Interviewer: The site on this target is a chemical patchwork: greasy strand residues lie beside positive charges and polar side chains. A binder has to bury the first without stranding the others. What are we looking at?

Designer: The target is preprotein translocase SecA from Echinimonadaceae, possibly just one domain of it. The binder is a nanobody, numbered sequentially along the chain shown. Every structure and every binding effect discussed here is computed, not measured.

Interviewer: Here are the two starting sequences.
Target: MKINLCPCGSNLKTKDCCAAIHLSAKLARHPEQLMRARYTAHATKNVAFILASWHPSTRPEDSAAIQQWNDECTWLALNVAQSRKLGSKGLVEFVALYRQGGQLKQHHEVANFKFEKGQWWYVDRTD
Starting nanobody: DVQLVESGGGLVQPGGSLRLSCAASESLSSIKIIAWYRQGPGEQRELVAVILSNGRTFYADSVKGRFTISRDNAKNMVYLLMSNLRPEDTAVYYCNRNKSAPWGQGTQVTVSS

Computed backbone of the complex, before any changes:
């Protein structure tokens, strides 16, 4: 099966976009890039990256719920509504479209990120 | 603060057609995703159709092939062309840019013999 464009909507091939960040999170130079990589990790069922990019202070203890959600969903599109970087803090507002059980659904989130130890981390959500 | 106002609903026979309109108070070019939702009697609001700024469209399985979402950026309008309507399409229809944004009044569609 060919991998064409990155699921995150960048119009780059996945290997030149989010997959590179999956191999090295330090390649995400902006919080938006990390958010896109985390979206692609959900879409490709890469739970290891979702956990590894999660700030330790807020990281869930186990991955069962994440795995279940990824198994139940087909991810269709990502829309980044806004993103901001202010020093070591980042904020990304996005909507992800997915299909679950024949229903079209969306996930809206305002996600907080932190730059620490040379890389961006997902922290939590504000809504 | 983008305002989205729904119109075009009404009473229609099964098999009929309606075109719903969603008027935006500011430029659609700044809005990456717009969607139509509906809420039937006693039901939760559900996503019906989505259009992205790049023109890609997505539909709930229950309306695929019967409904067409489109956008006209010059007129700041989004449309939902509904054809071959069924009684189960009876609902208040809403347009919104995500489910967390304020909802408008909606427009009632009633499909009844």

Interviewer: How does the starting nanobody meet that patchwork?

Designer: In the model, its Phe58, in CDR2, covers the target's Leu76, Ala77, Leu97 and Leu104. Framework Asp61 forms a salt bridge with the target's Arg99. In CDR3, Ser100 hydrogen-bonds to the target's His108, while CDR1 lies against the target's Asn79. This design is the first reference.

Interviewer: The first round puts leucine in place of Ile31, in CDR1. Does it matter?

Designer: Predicted binding is essentially unchanged, so the reference stays. Neither isoleucine nor leucine makes steady contact with the target. A swap between similar nonpolar side chains probably has little to act on there.

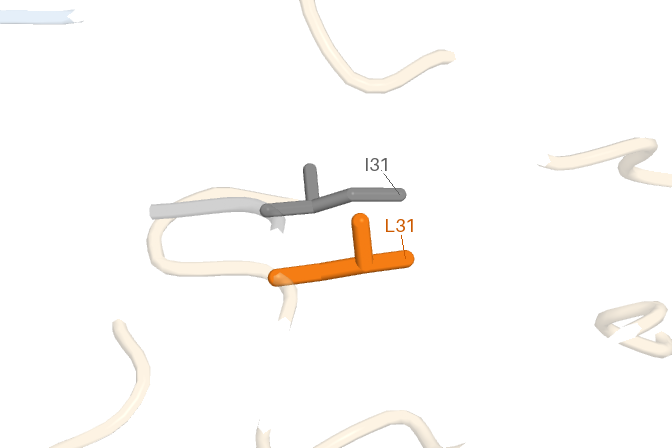
Leucine in place of Ile31, with the old side chain gray and the new one orange; no target residue is close enough to be drawn. In every panel, a dashed line is a polar contact in that particular model; some don't hold up in repeat predictions, and the text doesn't count them.

Interviewer: Next come two CDR3 substitutions together: histidine in place of Asn98 and aspartate in place of Ser100.

Designer: The modelled interface improves, and the pair becomes the reference. Asn98 only grazed the target, whereas His98 rests against Val95 and His108. Asp100 keeps the hydrogen bond and packing that Ser100 had with His108. The larger, aromatic histidine may help by covering more surface, but the round cannot separate the two substitutions.

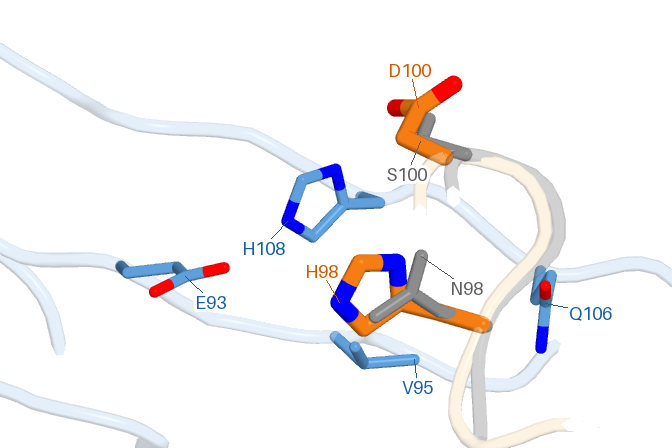
Histidine in place of Asn98 and aspartate in place of Ser100, near the target's Glu93, Val95, Gln106 and His108.

Interviewer: Now leucine in place of Ile33, in CDR1, along with arginine in place of His98.

Designer: This pair is expected to reduce affinity, so it is dropped. Leu33 keeps the contact with the target's Asn79 and adds Val95, and Arg98 still touches Val95 and His108. The contacts therefore don't account for the loss.

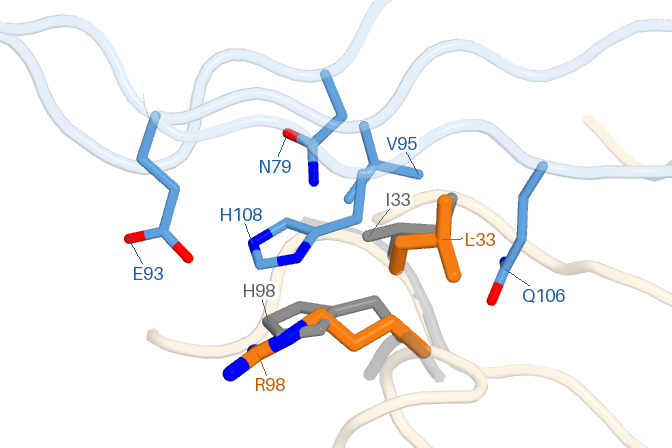
Leucine in place of Ile33 and arginine in place of His98, near the target's Asn79, Val95, Gln106 and His108.

Interviewer: What about arginine in place of Tyr59, at the end of CDR2?

Designer: No real change is predicted, and the reference stands. Residue 59 uses its backbone to hydrogen-bond to the target's Arg99, and that bond survives. The side chain probably matters little, since the listed contact doesn't depend on it.

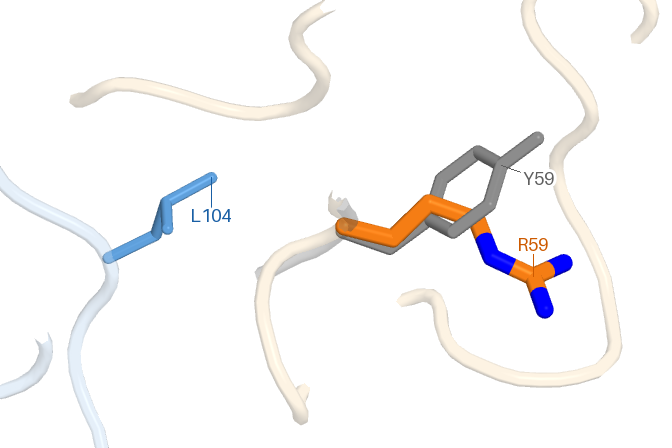
Arginine in place of Tyr59, with the target's Leu104 drawn.

Interviewer: Another pair follows: phenylalanine in place of Ile33 and threonine in place of His98.

Designer: Predicted binding comes out level, so the reference is kept. Phe33 spreads from Asn79 to the target's Ala77, Leu78, Val95 and Leu97. Meanwhile Thr98 loses the packing on Val95 and His108, and the binder's Tyr37 no longer packs on Gln106. Asp61 gains a backbone hydrogen bond with Gly102. Perhaps the large aromatic ring's gains offset the losses elsewhere.

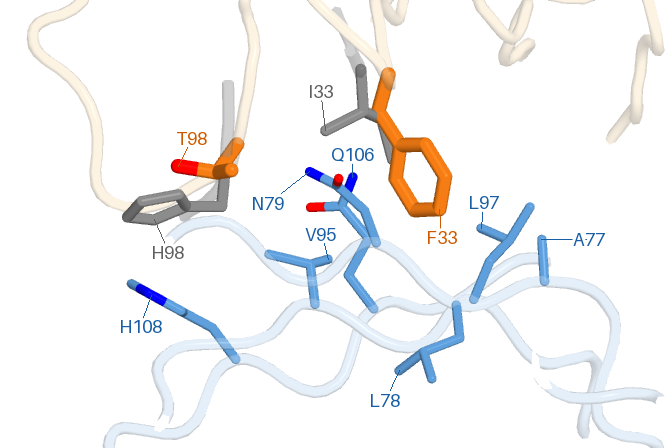
Phenylalanine in place of Ile33 and threonine in place of His98, near the target's Ala77, Asn79, Val95, Leu97 and His108.

Interviewer: Then a single substitution in CDR3: leucine in place of Asp100.

Designer: Predicted binding is weaker, and Asp100 stays. Leu100 still packs on the target's His108 but cannot keep the side chain's hydrogen bond, being nonpolar. That is the likely reason, although the neighbouring Lys99 also loses its backbone hydrogen bond to Gln106.

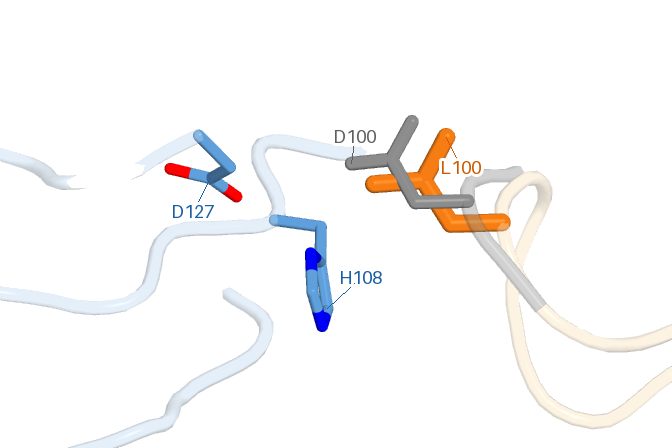
Leucine in place of Asp100, near the target's His108 and Asp127.

Interviewer: And arginine in place of that neighbour, Lys99?

Designer: The modelled interface neither gains nor loses, so the reference is untouched. Both residues hydrogen-bond to the target's Gln106 through the backbone, and both side chains are positively charged. The similarity probably explains the result.

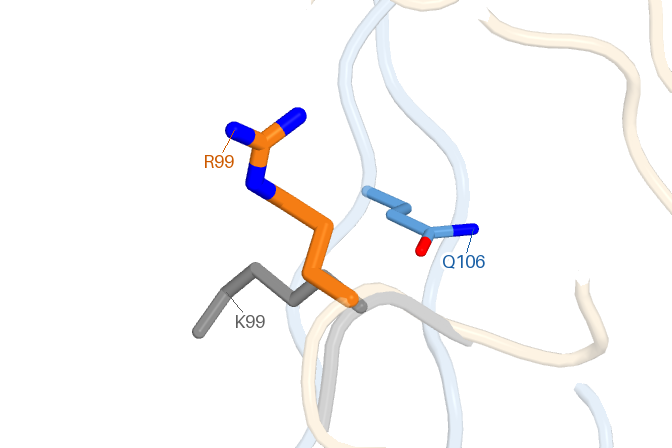
Arginine in place of Lys99, beside the target's Gln106.

Interviewer: The next round joins valine in place of Ile33 with proline in place of Lys99.

Designer: Together they are expected to enhance affinity, and both carry forward. Val33 retains the contact with Asn79. Pro99 packs on Gln106 instead of making the backbone hydrogen bond, while Tyr37 loses its own packing there. The contacts don't clearly explain the gain, nor do they show which substitution supplies it.

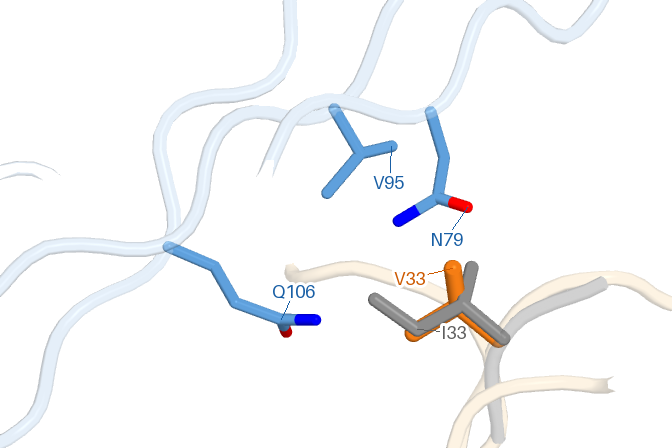
Valine in place of Ile33, near the target's Asn79, Val95 and Gln106.

Interviewer: Now tyrosine in place of Phe58, over the greasy patch, together with glycine in place of Asp100.

Designer: The modelled interface deteriorates sharply, and neither is kept. Tyr58 still covers Leu76, Ala77, Leu97 and Leu104. Gly100, however, has no side chain to hydrogen-bond or pack with the target's His108, which probably contributes. The tyrosine's share remains unknown.

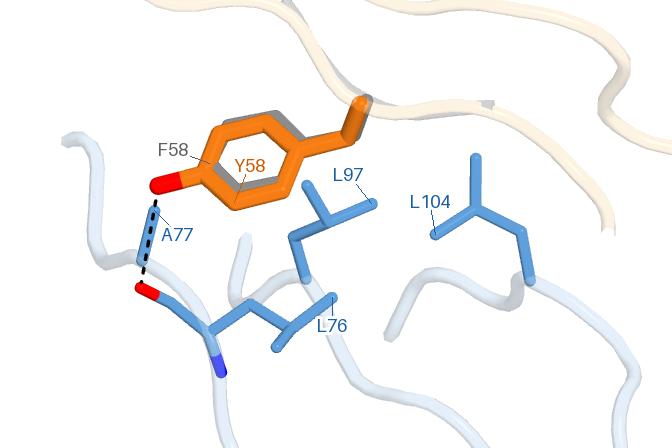
Tyrosine in place of Phe58, over the target's Leu76, Ala77, Leu97 and Leu104.

Interviewer: Suppose the charge at position 100 is kept on a longer side chain: glutamate in place of Asp100.

Designer: Predicted binding is weaker, and aspartate remains. Glu100 keeps the hydrogen bond to His108 and even gains a salt bridge with the target's Arg125. It loses the packing on His108, though, and Pro99 stops packing on Gln106. The extra length may fit less well here, despite the matching charge.

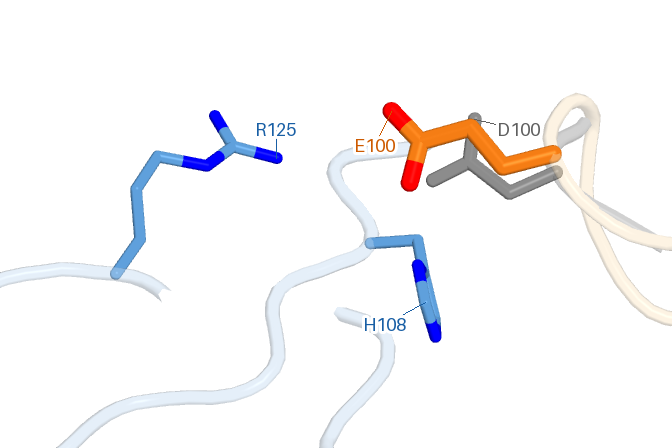
Glutamate in place of Asp100, near the target's His108 and Arg125.

Interviewer: The following round has histidine in place of Ala35, in CDR1, and methionine in place of Phe58.

Designer: A large drop in affinity is expected, so the reference holds. The model can't place either new side chain reliably against the target. Before, Ala35 was only marginally near Gln106, while Phe58 covered the greasy patch. Losing that dependable aromatic cover is a plausible cause, but the bulkier His35 could be equally to blame.

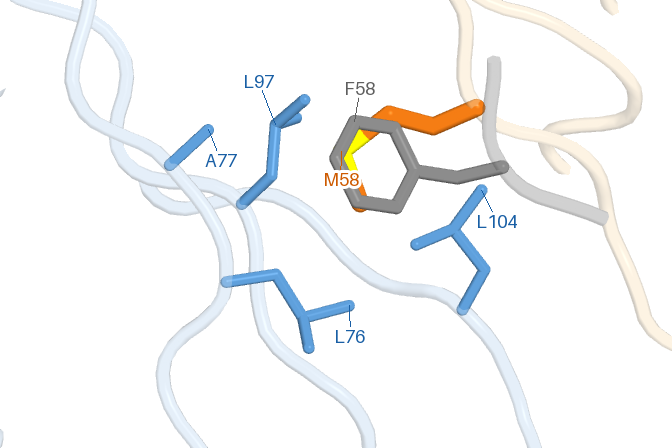
Methionine in place of Phe58, at the target's Leu76, Ala77, Leu97 and Leu104.

Interviewer: Next, lysine in place of Arg56, in CDR2, with tyrosine in place of His98.

Designer: The modelled interface deteriorates, and both are set aside. Arg56 had only a slight touch on Leu76 and Ala77, which Lys56 loses. Tyr98 packs on Val95 and His108 just as His98 did, and the binder's Arg97 even gains a backbone hydrogen bond to Gln106. These contacts offer no convincing reason for the decline.

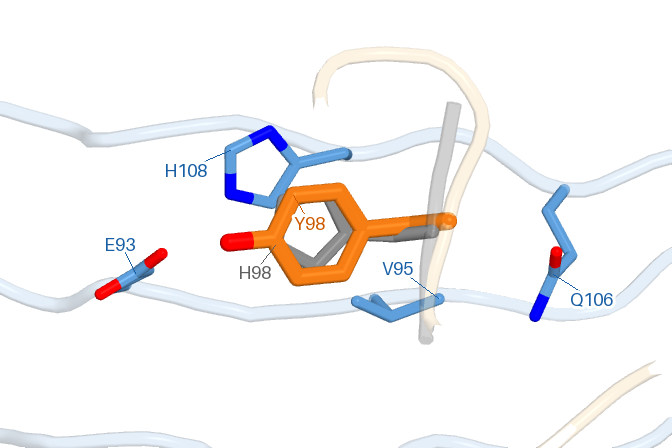
Tyrosine in place of His98, near the target's Glu93, Val95, Gln106 and His108.

Interviewer: Does Arg97 itself tolerate lysine in its place?

Designer: It seems to: predicted binding stays about where it was, and the reference doesn't move. Either side chain comes only marginally near the target's Gln106. With charge preserved and so little contact, a neutral result is unsurprising.

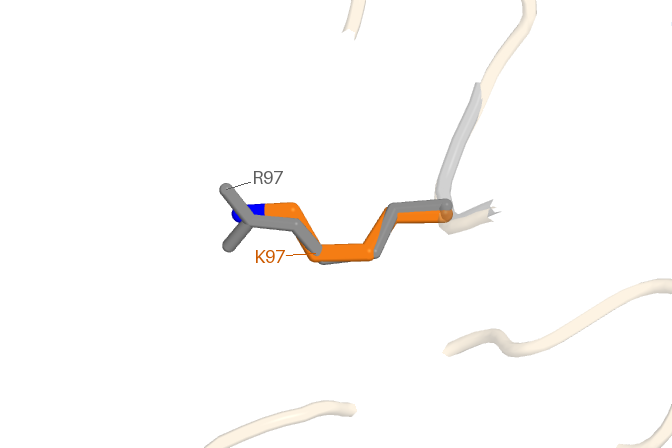
Lysine in place of Arg97, with no target residue close enough to be drawn.

Interviewer: Back in CDR1, this round puts glycine in place of Lys32.

Designer: Predicted binding is stronger, and Gly32 joins the reference. In the reference, Lys32's side chain hydrogen-bonds to the backbone of the target's Val80. Glycine gives that up and has only a faint contact with Asn79. The gain is therefore not explained by the contacts, but it belongs to this substitution alone.

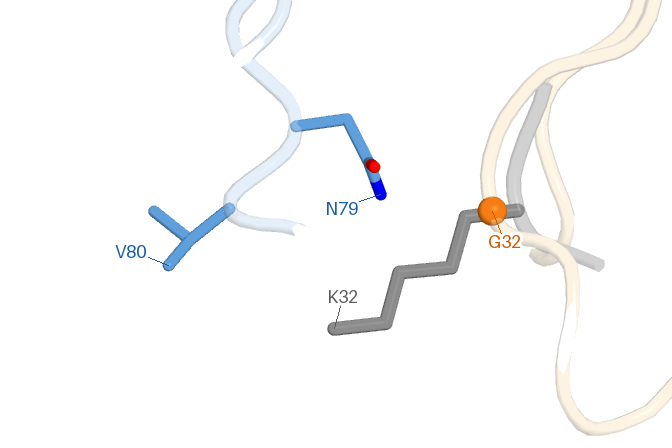
Glycine in place of Lys32, near the target's Asn79 and Val80.

Interviewer: At position 100 again, asparagine in place of Asp100 removes the charge but leaves a polar group of similar size.

Designer: The prediction is a tie, so aspartate is retained. Asn100 keeps the hydrogen bond to His108, though not the packing. Compact polarity may therefore matter more here than negative charge.

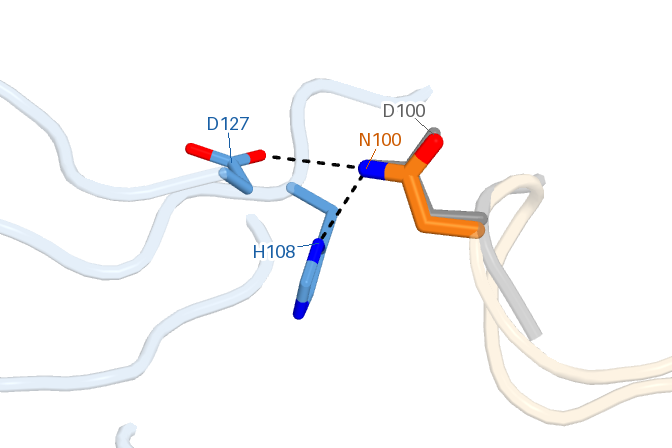
Asparagine in place of Asp100, near the target's His108 and Asp127.

Interviewer: And isoleucine in place of Pro99?

Designer: Affinity is expected to stay much the same, and proline remains. Ile99 packs on the target's Gln106 as proline does and adds a backbone hydrogen bond; Tyr37 regains its packing there too. Both side chains are nonpolar, which may be why they perform alike, yet the added contacts bring no predicted benefit.

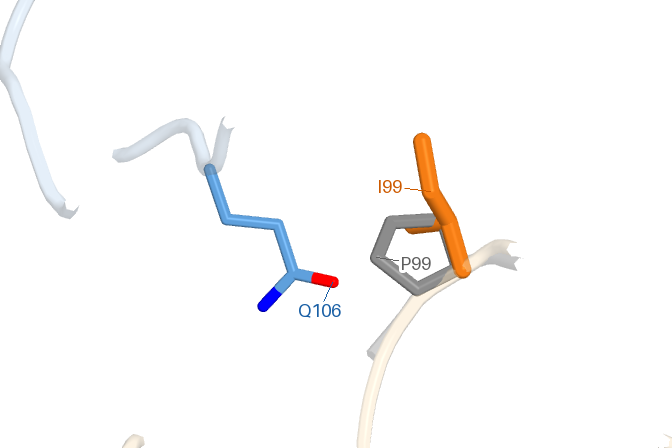
Isoleucine in place of Pro99, beside the target's Gln106.

Interviewer: Then two residues revert to their starting identities: lysine in place of Gly32 and asparagine in place of His98.

Designer: This is expected to reduce affinity, and neither returns. Lys32 recovers the contact with Asn79 and the hydrogen bond to Val80's backbone. Asn98 still packs on His108 but loses Val95 and the hydrogen bond His98 made to His108. The smaller, non-aromatic side chain may cover less, although the lysine probably shares the blame, since its removal alone was favorable.

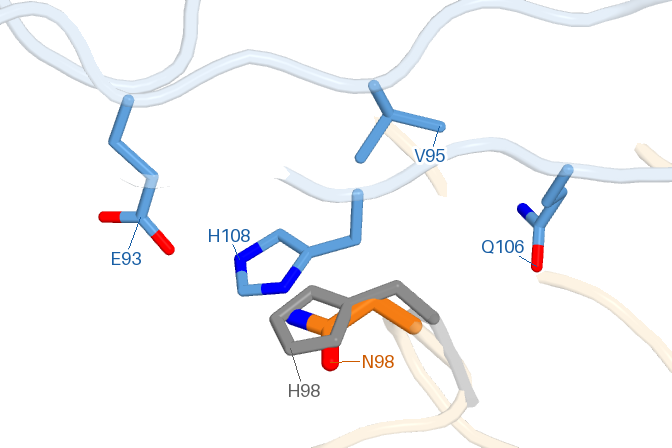
Asparagine in place of His98, near the target's Glu93, Val95, Gln106 and His108.

Interviewer: So which design stands as the overall best?

Designer: The reference with Gly32, Val33, His98, Pro99 and Asp100. Its predicted binding is far stronger than the starting design's, and its modelled interface is confident. Whether it truly binds is unknown.
Best design: DVQLVESGGGLVQPGGSLRLSCAASESLSSIGVIAWYRQGPGEQRELVAVILSNGRTFYADSVKGRFTISRDNAKNMVYLLMSNLRPEDTAVYYCNRHPDAPWGQGTQVTVSS

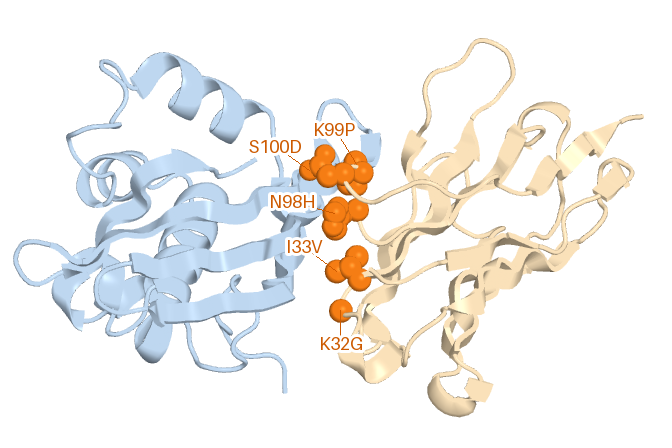
The whole complex, with the target pale blue, the binder pale orange, and the side chains that differ from the start shown as orange spheres.

Interviewer: What, then, does this target want from a binder?

Designer: The predictions favor an aromatic, nonpolar Phe58 over the target's Leu76, Ala77, Leu97 and Leu104. Both rounds that replaced it fell badly, though each carried a second substitution. Position 100 wants a compact polar side chain that hydrogen-bonds to His108: aspartate and asparagine rank alike, while leucine and glutamate each do worse alone.

At 98, histidine is the best supported choice, touching Val95 and His108. Arginine, tyrosine and asparagine all appeared in weaker pairs, and threonine with Phe33 only broke even, so that advice stays tentative. Position 99 accepts nonpolar proline or isoleucine against Gln106. Valine suits 33, but its gain came jointly with Pro99.

Glycine is favored over lysine at 32, even at the cost of a hydrogen bond, so adding contacts is no guarantee of a better prediction. At 59, the backbone bond to Arg99 tolerates tyrosine or arginine. Asp61's salt bridge with Arg99, Leu47's packing on Leu104 and Lys105, and Val50's on Leu97 went untested; keeping them is sensible caution. The things to avoid are losing the aromatic cover at 58, and a greasy or overlong side chain at 100.